Mutating a minibinder against a bacterial flavodoxin family protein

The target was a bacterial flavodoxin family protein.

Target sequence: MNIVTILGGPRTDGNTDRLLDWTERALKDWRHKVTRINLAEFSINGCKSCFACAESADEPGCVLSDDGPSVFAKMVEADAILYATPLYMWGYAAQLKALLDRSICLVRGHGGPEYRSFVDGKPAALLVSCAGPDDGNADLIRSSFPRFADYTRLDNRGVFVFPHCTDVNMLPNSHGSESRELARALTE

Starting binder sequence: MTEFEKLLNDLMFGDDLSPEERAESARKLIAILRAGEGYSEFDREEAEIILESREEEFAEELAQ

Predicted complex (target, then binder):
């Protein structure tokens, strides 16, 4: 498979990056190709709610002159999509949230008989790192991602929460098992 | 977490392990594989892929 991985958050050297790298190693060992997108290195503004994208028949067609259109093109070309985010304020990091809001450009005809998505049926998963425990902190993002996947017609393969991420150089060995399970779930 | 899983994670994600520590984990992993129990079919397949892709690194351990 050709897999696009999308790192949200302000940094490219933190816990979320390391866990995404572990997951990518597992994917590559199974001979998948991985294209990494670090959103902190891209200029992606929030959605302007202009609906100009809806007039494009055969591409996402966002008219904003930032890096959003190039990211969506890579997502449409990919076989599977892995989103990764630190848990910020019980939700997605701002960089990823901006991309998710703009993902309205991936769908056409919502609520009608010709409803379709440019990413229909693609396996997708969410990797979440958090400093604290899973319990009581990740419940809202676990509820949010399935709604996003349903809306975009992605094949939701799950939300994988990695708790107790405080030192990027001291990630638990057991997080390796969860990274391997994520890679398996995304690609089986 | 099983011992097989710990050893597999050492090979895949143990960036701070020395070459000798990785070789020790590889020896233990290979021994469990040869014993025929203590792992899932998925974990067995993953371990075989890793050992094949790193055959030069673990040539001594694989030959034993």
């Amino acid at each position: 498979m050709n897999i696009v991985t999308i790192l949200g958050g302000p940094r490219t050297d933190g816990n979320t990056d390391r866990l995404l790298d572990w997951t990518e190693r597992a994917l590559k060992d199974w001979r998948h190709k991985v294209t990494r997108i670090n959103l902190a290195e891209f200029s992606i503004n929030g959605c302007k709610s202009c609906f100009a994208c809806a007039e494009s028949a055969d591409e996402p067609g966002c008219v904003l002159s930032d890096d959003g259109p190039s990211v969506f093109a890579k997502m449409v070309e990919a076989d599977a999509i892995l989103y990764a985010t630190p848990l910020y304020m019980w939700g997605y990091a701002a960089q990823l949230k901006a991309l998710l809001d703009r993902s309205i450009c991936l769908v056409r005809g919502h609520g009608g008989p010709e409803y379709r998505s440019f990413v229909d049926g693609k396996p997708a998963a969410l990797l979440v790192s958090c400093a604290g425990p899973d319990d009581g902190n990740a419940d809202l993002i676990r509820s949010s991602f399935p709604r996003f996947a349903d809306y975009t017609r992605l094949d939701n393969r799950g939300v994988f929460v990695f708790p107790h991420c405080t030192d990027v150089n001291m990630l638990p060995n057991s997080h390796g098992s969860e990274s391997r399970e994520l890679a398996r779930a995304l690609t089986e | 977490m099983t011992e097989f899983e710990k050893l597999l994670n050492d090979l895949m994600f143990g960036d701070d392990l020395s070459p000798e520590e990785r070789a020790e984990s590889a020896r233990k992993l290979i021994a469990i594989l040869r014993a025929g129990e203590g792992y899932s079919e998925f974990d067995r397949e993953e371990a075989e892929i890793i050992l094949e892709s790193r055959e030069e690194e673990f040539a001594e351990e694989l030959a034993q």

All structures and binding effects here were predicted by computation, not measured in a laboratory.

Step 1. The binder took three mutations: D to M at position 10, M to L at 12 and R to D at 54. In helix 1, D10 had hydrogen-bonded to the target's N173, and M12 had touched R25, A26 and R180; in helix 3, R54 had grazed the target's D29. Predicted affinity turned out much lower. No reliable complex emerged, and blame could not be assigned to one mutation.

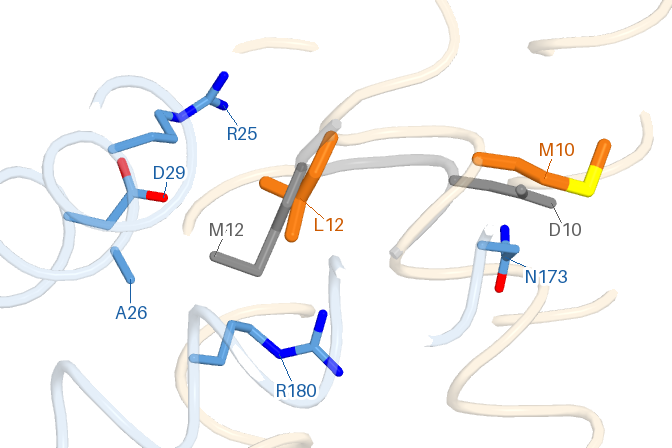
Binder mutations D to M at 10 and M to L at 12 (old side chains gray, new orange), with target R25, A26, D29, N173 and R180 (blue). In every panel, a dashed line is a polar contact in that particular model; only those that persist from model to model count as bonds in the text.

Step 2. Binder position 49, in helix 3, went from I to Q. The isoleucine had rested against the target's D29 and W30. Predicted binding was weaker. Glutamine kept only the W30 contact, and binder F42 lost its hold on that ring. A polar amide probably suited the tryptophan less well than a hydrocarbon did.

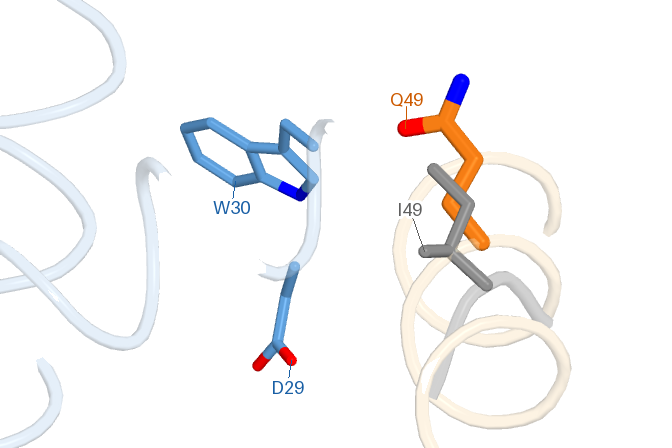
I to Q at binder position 49, with target D29 and W30.

Step 3. The mutation D to L at position 15 replaced a binder loop residue that formed a salt bridge with the target's R25. The model suggested affinity far lower than before. The binder found no dependable placement, plausibly because leucine could not pair with arginine's positive charge.

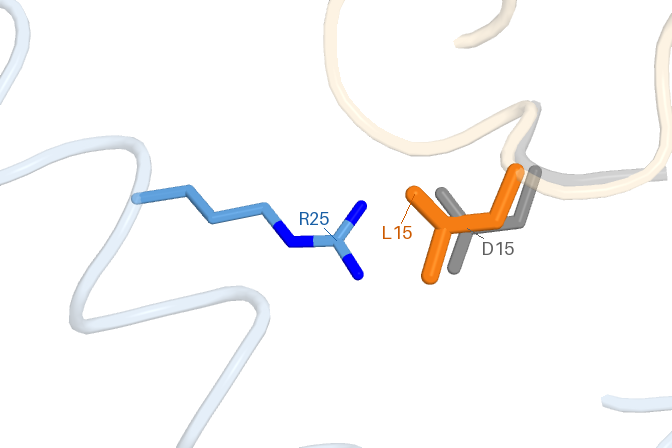
D to L at binder position 15, overlaid on the earlier pose, with target R25.

Step 4. Position 46, in the binder's helix 3, changed from E to S. The glutamate had lain against the target's W30 and R180, forming a salt bridge with the latter. As a result, much predicted affinity was lost. The binding mode became uncertain, probably because serine offered neither the charge nor the reach.

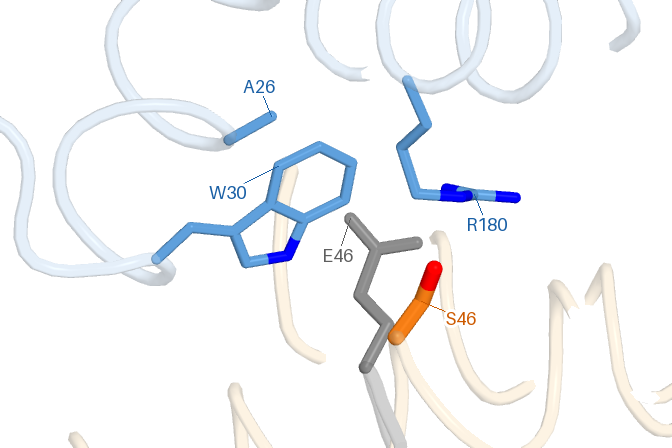
E to S at binder position 46, with target A26, W30 and R180.

Step 5. The binder's D15, partner of the target's R25, was mutated again, D to S. Computed affinity turned out much lower, with no credible complex. A small polar residue served no better than leucine, which pointed to a need for the negative charge.

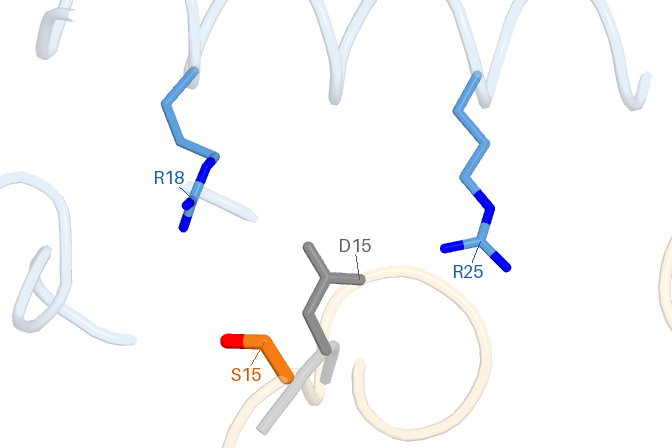
D to S at binder position 15, with target R18 and R25.

Step 6. This step combined E to R at binder position 5, F to L at 42 and E to D at 45. F42, in helix 3, had packed against the target's W30 and R184, while E5 had only brushed S177 and R180, and E45 only W30. Modelled binding was far weaker, and the pose was unresolved. Losing the aromatic ring was a plausible cause, though it was not isolated.

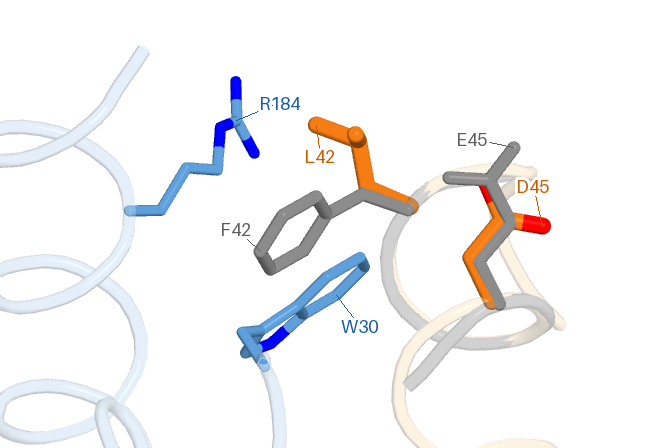
F to L at binder position 42 and E to D at 45, overlaid on the earlier pose, with target W30 and R184.

Step 7. Binder position 49, which touched the target's D29 and W30, went from I to L. The model left affinity about where it was, and the starting design remained the current lead. Like glutamine, leucine kept only the W30 contact, suggesting that hydrophobic character mattered more here than touching D29.

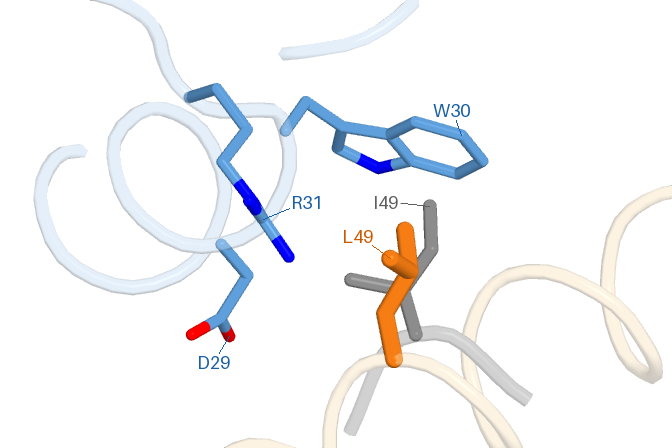
I to L at binder position 49, with target D29, W30 and R31.

Step 8. In the binder's helix 1, position 13 changed from F to E. The phenylalanine had nestled among the target's W22, R25, G176 and R180. Predicted affinity was largely lost, and no trustworthy pose remained. Even with two arginines nearby, a carboxylate apparently could not replace a broad nonpolar ring.

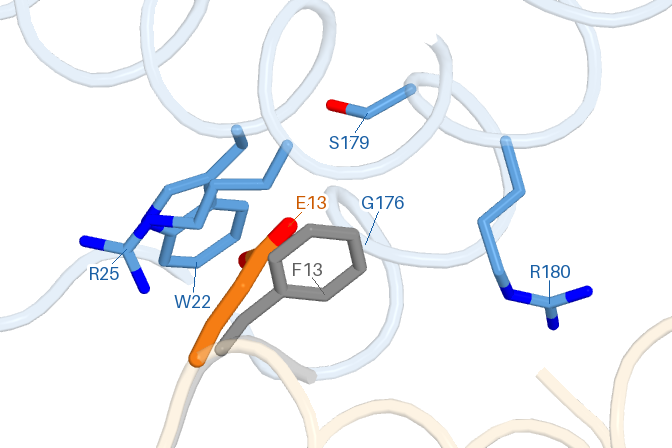
F to E at binder position 13, overlaid on the earlier pose, with target W22, R25, G176, S179 and R180.

Step 9. At the binder's N-terminus, position 1 went from M to H. The methionine had leaned on the target's S174. Predicted affinity turned out higher, and this variant became the current lead. Histidine also leaned on S174, so the contacts did not explain the gain, though a polar residue may have suited this polar patch.

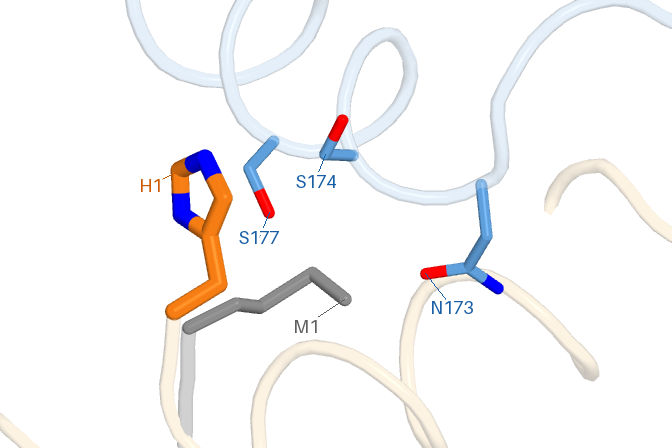
M to H at binder position 1, with target N173, S174 and S177.

Step 10. Binder position 42, whose ring lay against the target's W30 and R184, was changed from F to D. Computed binding was much weaker than the current lead's. Aspartate hardly reached R184, and binder E46 lost a hydrogen bond to W30 while gaining a salt bridge to R184. That new charge pair seemingly could not make up for the lost aromatic packing.

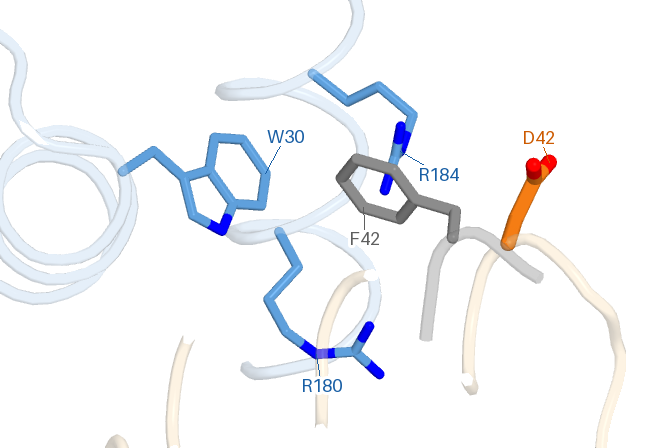
F to D at binder position 42, with target W30, R180 and R184.

Step 11. Position 9, in the binder's helix 1, went from N to V. The asparagine had hydrogen-bonded to the target's N173, S177 and R180 and rested on G176. The model put affinity far lower than before and gave no firm placement. Valine's side chain can neither donate nor accept hydrogen bonds, so that network probably collapsed.

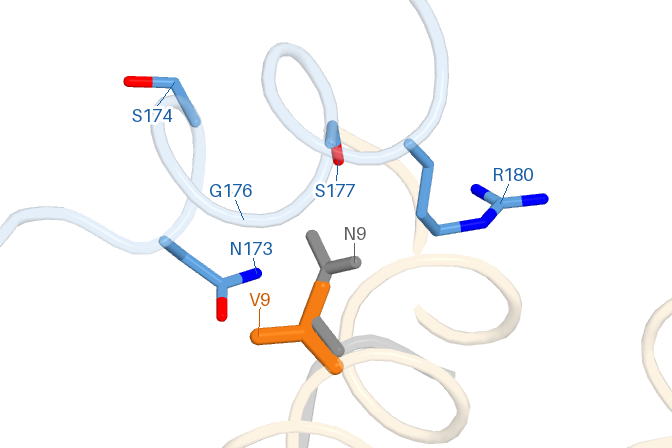
N to V at binder position 9, with target N173, S174, G176, S177 and R180.

Step 12. Three binder mutations came together: K to N at position 6, L to I at 8 and I to M at 49. K6 had made a backbone hydrogen bond to the target's N173, L8 had touched R180, and I49 had touched D29 and W30. Predicted affinity was lost as a result. I8 and M49 kept their contacts, but N6 only skimmed N173, and the binder lost polar links to the target's R18, W30 and R180. No single cause could be picked out.

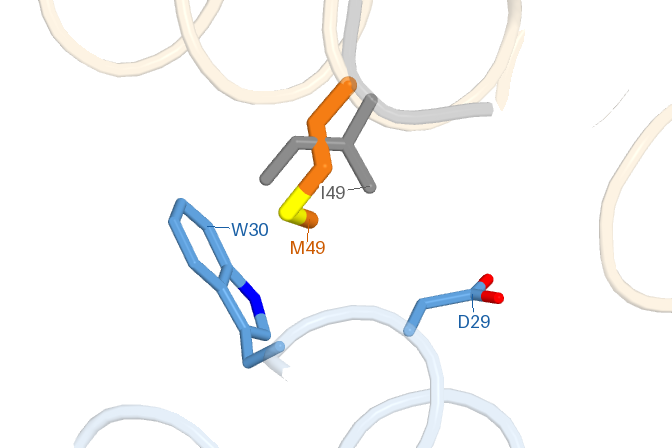
I to M at binder position 49, with target D29 and W30.

Step 13. Position 50, in the binder's helix 3, changed from I to Y. The isoleucine had sat against the target's D29. Modelled affinity turned out higher, making this variant the current lead. Tyrosine scarcely met D29, and binder D15 lost a salt bridge to the target's R18, so the contacts left the improvement unexplained.

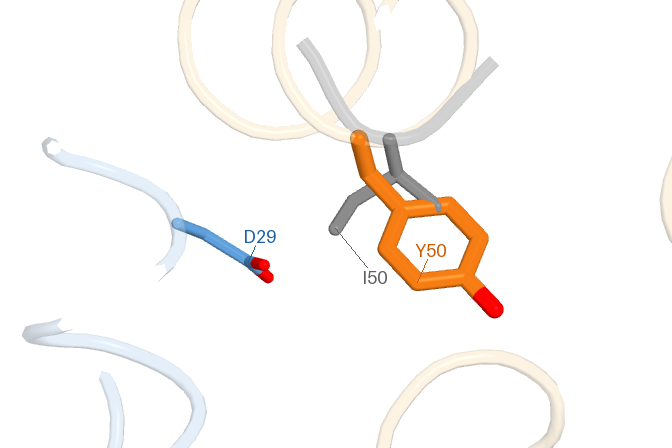
I to Y at binder position 50, with target D29.

Step 14. The binder received H to N at position 1, K to T at 6 and Y to V at 50. In the current lead, H1 and K6 had both hydrogen-bonded to the target's N173, H1 had also touched S174, and Y50 had grazed D29. Predicted binding was stronger, and all three mutations were carried forward. N1 added a hydrogen bond to the target's S177, T6 kept the backbone bond, and V50 remained marginal, while binder D43 lost its salt bridge to R180. The added bond may have helped, but no mutation was tested alone.

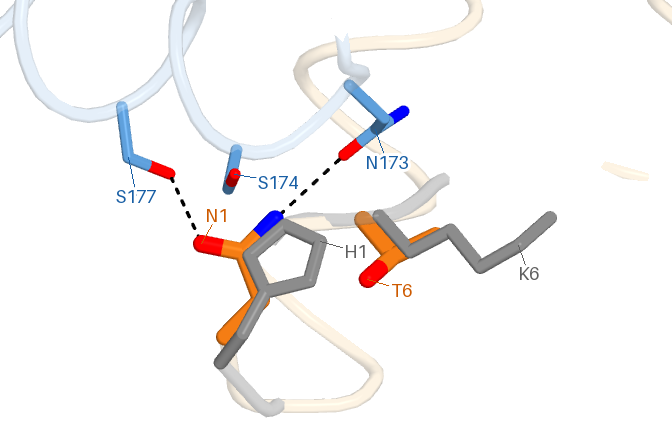
H to N at binder position 1 and K to T at 6, with target N173, S174 and S177.

Step 15. The mutation D to S at binder position 15 was repeated on the current lead, where the aspartate still paired with the target's R25. The model again left affinity far lower, with no settled pose. The gains elsewhere had apparently not made this salt bridge dispensable.

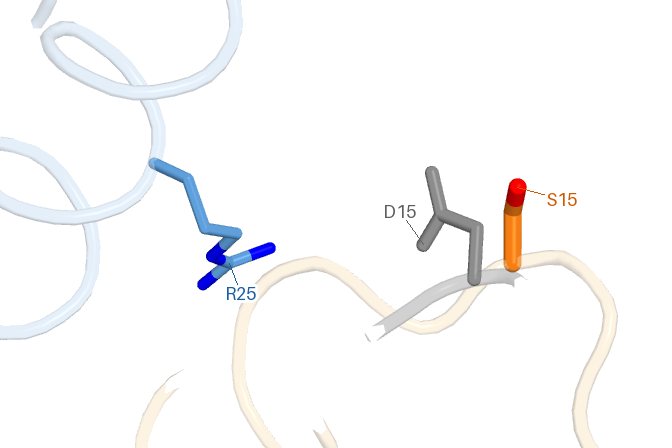
D to S at binder position 15, with target R25.

Step 16. This step joined F to S at binder position 13, F to R at 42 and R to P at 54. F13 had packed among the target's W22, R25, G176 and R180, F42 had met W30 and R184, and R54 had formed a salt bridge with D29. Much computed affinity was lost, along with any convincing complex. Removing either ring could have been responsible, and proline may also have disturbed helix 3.

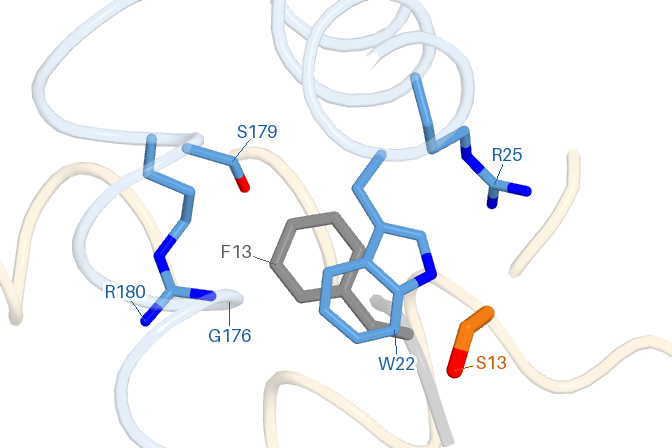
F to S at binder position 13, with target W22, R25, G176, S179 and R180.

Step 17. The binder mutations were E to V at position 5, E to G at 45 and E to D at 46. E5 had lightly touched the target's N173, S177 and R180; E45 and E46 had packed on W30, with E46 also bonding to W30 and R180. Predicted affinity turned out lower. V5 stayed peripheral, and D46 formed salt bridges with the target's R180 and R184, but binder positions 42, 45 and 46 all lost contact with W30. Uncovering that tryptophan probably outweighed the new charge pairing.

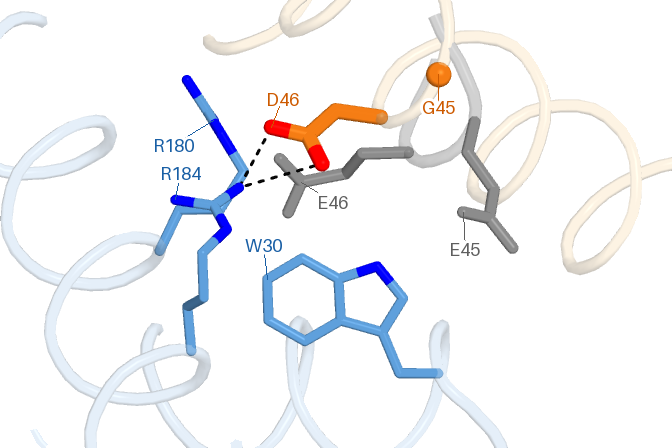
E to G at binder position 45 and E to D at 46, with target W30, R180 and R184.

Step 18. Helix 1 of the binder took E to W at position 5, D to S at 10 and F to W at 13. E5 had been at the fringe of the interface, D10 had hydrogen-bonded to the target's N173, and F13 had sat among W22, R25, G176 and R180. Modelled binding was far weaker, with no reliable arrangement. Crowding by the larger rings or loss of the D10 bond could each have contributed.

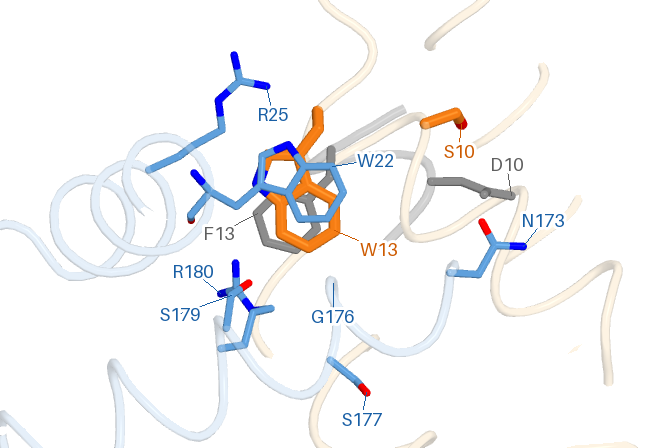
D to S at binder position 10 and F to W at 13, with target W22, R25, N173, G176, S177, S179 and R180.

The best design was the lead from step 14, which differed from the start by M to N at position 1, K to T at 6 and I to V at 50. Its predicted binding was far stronger than the starting design's, and its interface was modelled with confidence.

Final binder sequence: NTEFETLLNDLMFGDDLSPEERAESARKLIAILRAGEGYSEFDREEAEIVLESREEEFAEELAQ

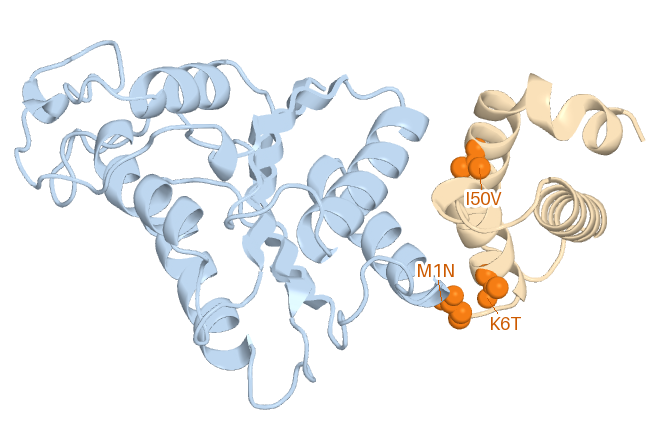
The final complex, with the target pale blue, the binder pale orange and side chains that differ from the start as orange spheres.

Against this target, the predictions favored a binder with two phenylalanines: F13 among the target's W22, R25, G176 and R180, and F42 against W30 and R184. They also favored acidic side chains at binder positions 15 and 46, facing the target's R25 and R180, with glutamate at 46 long enough to cover W30 too. Binder N9 supplied an amide for hydrogen bonds to the target's N173, S177 and R180, and position 49 did best with a hydrophobic isoleucine or leucine beside W30. The room for improvement lay at the edges, with a polar residue at binder position 1 and latitude at 50. The predictions argued against neutralizing binder positions 15 or 46, making position 9 nonpolar, or trading either ring for a charge, even next to the target's arginines.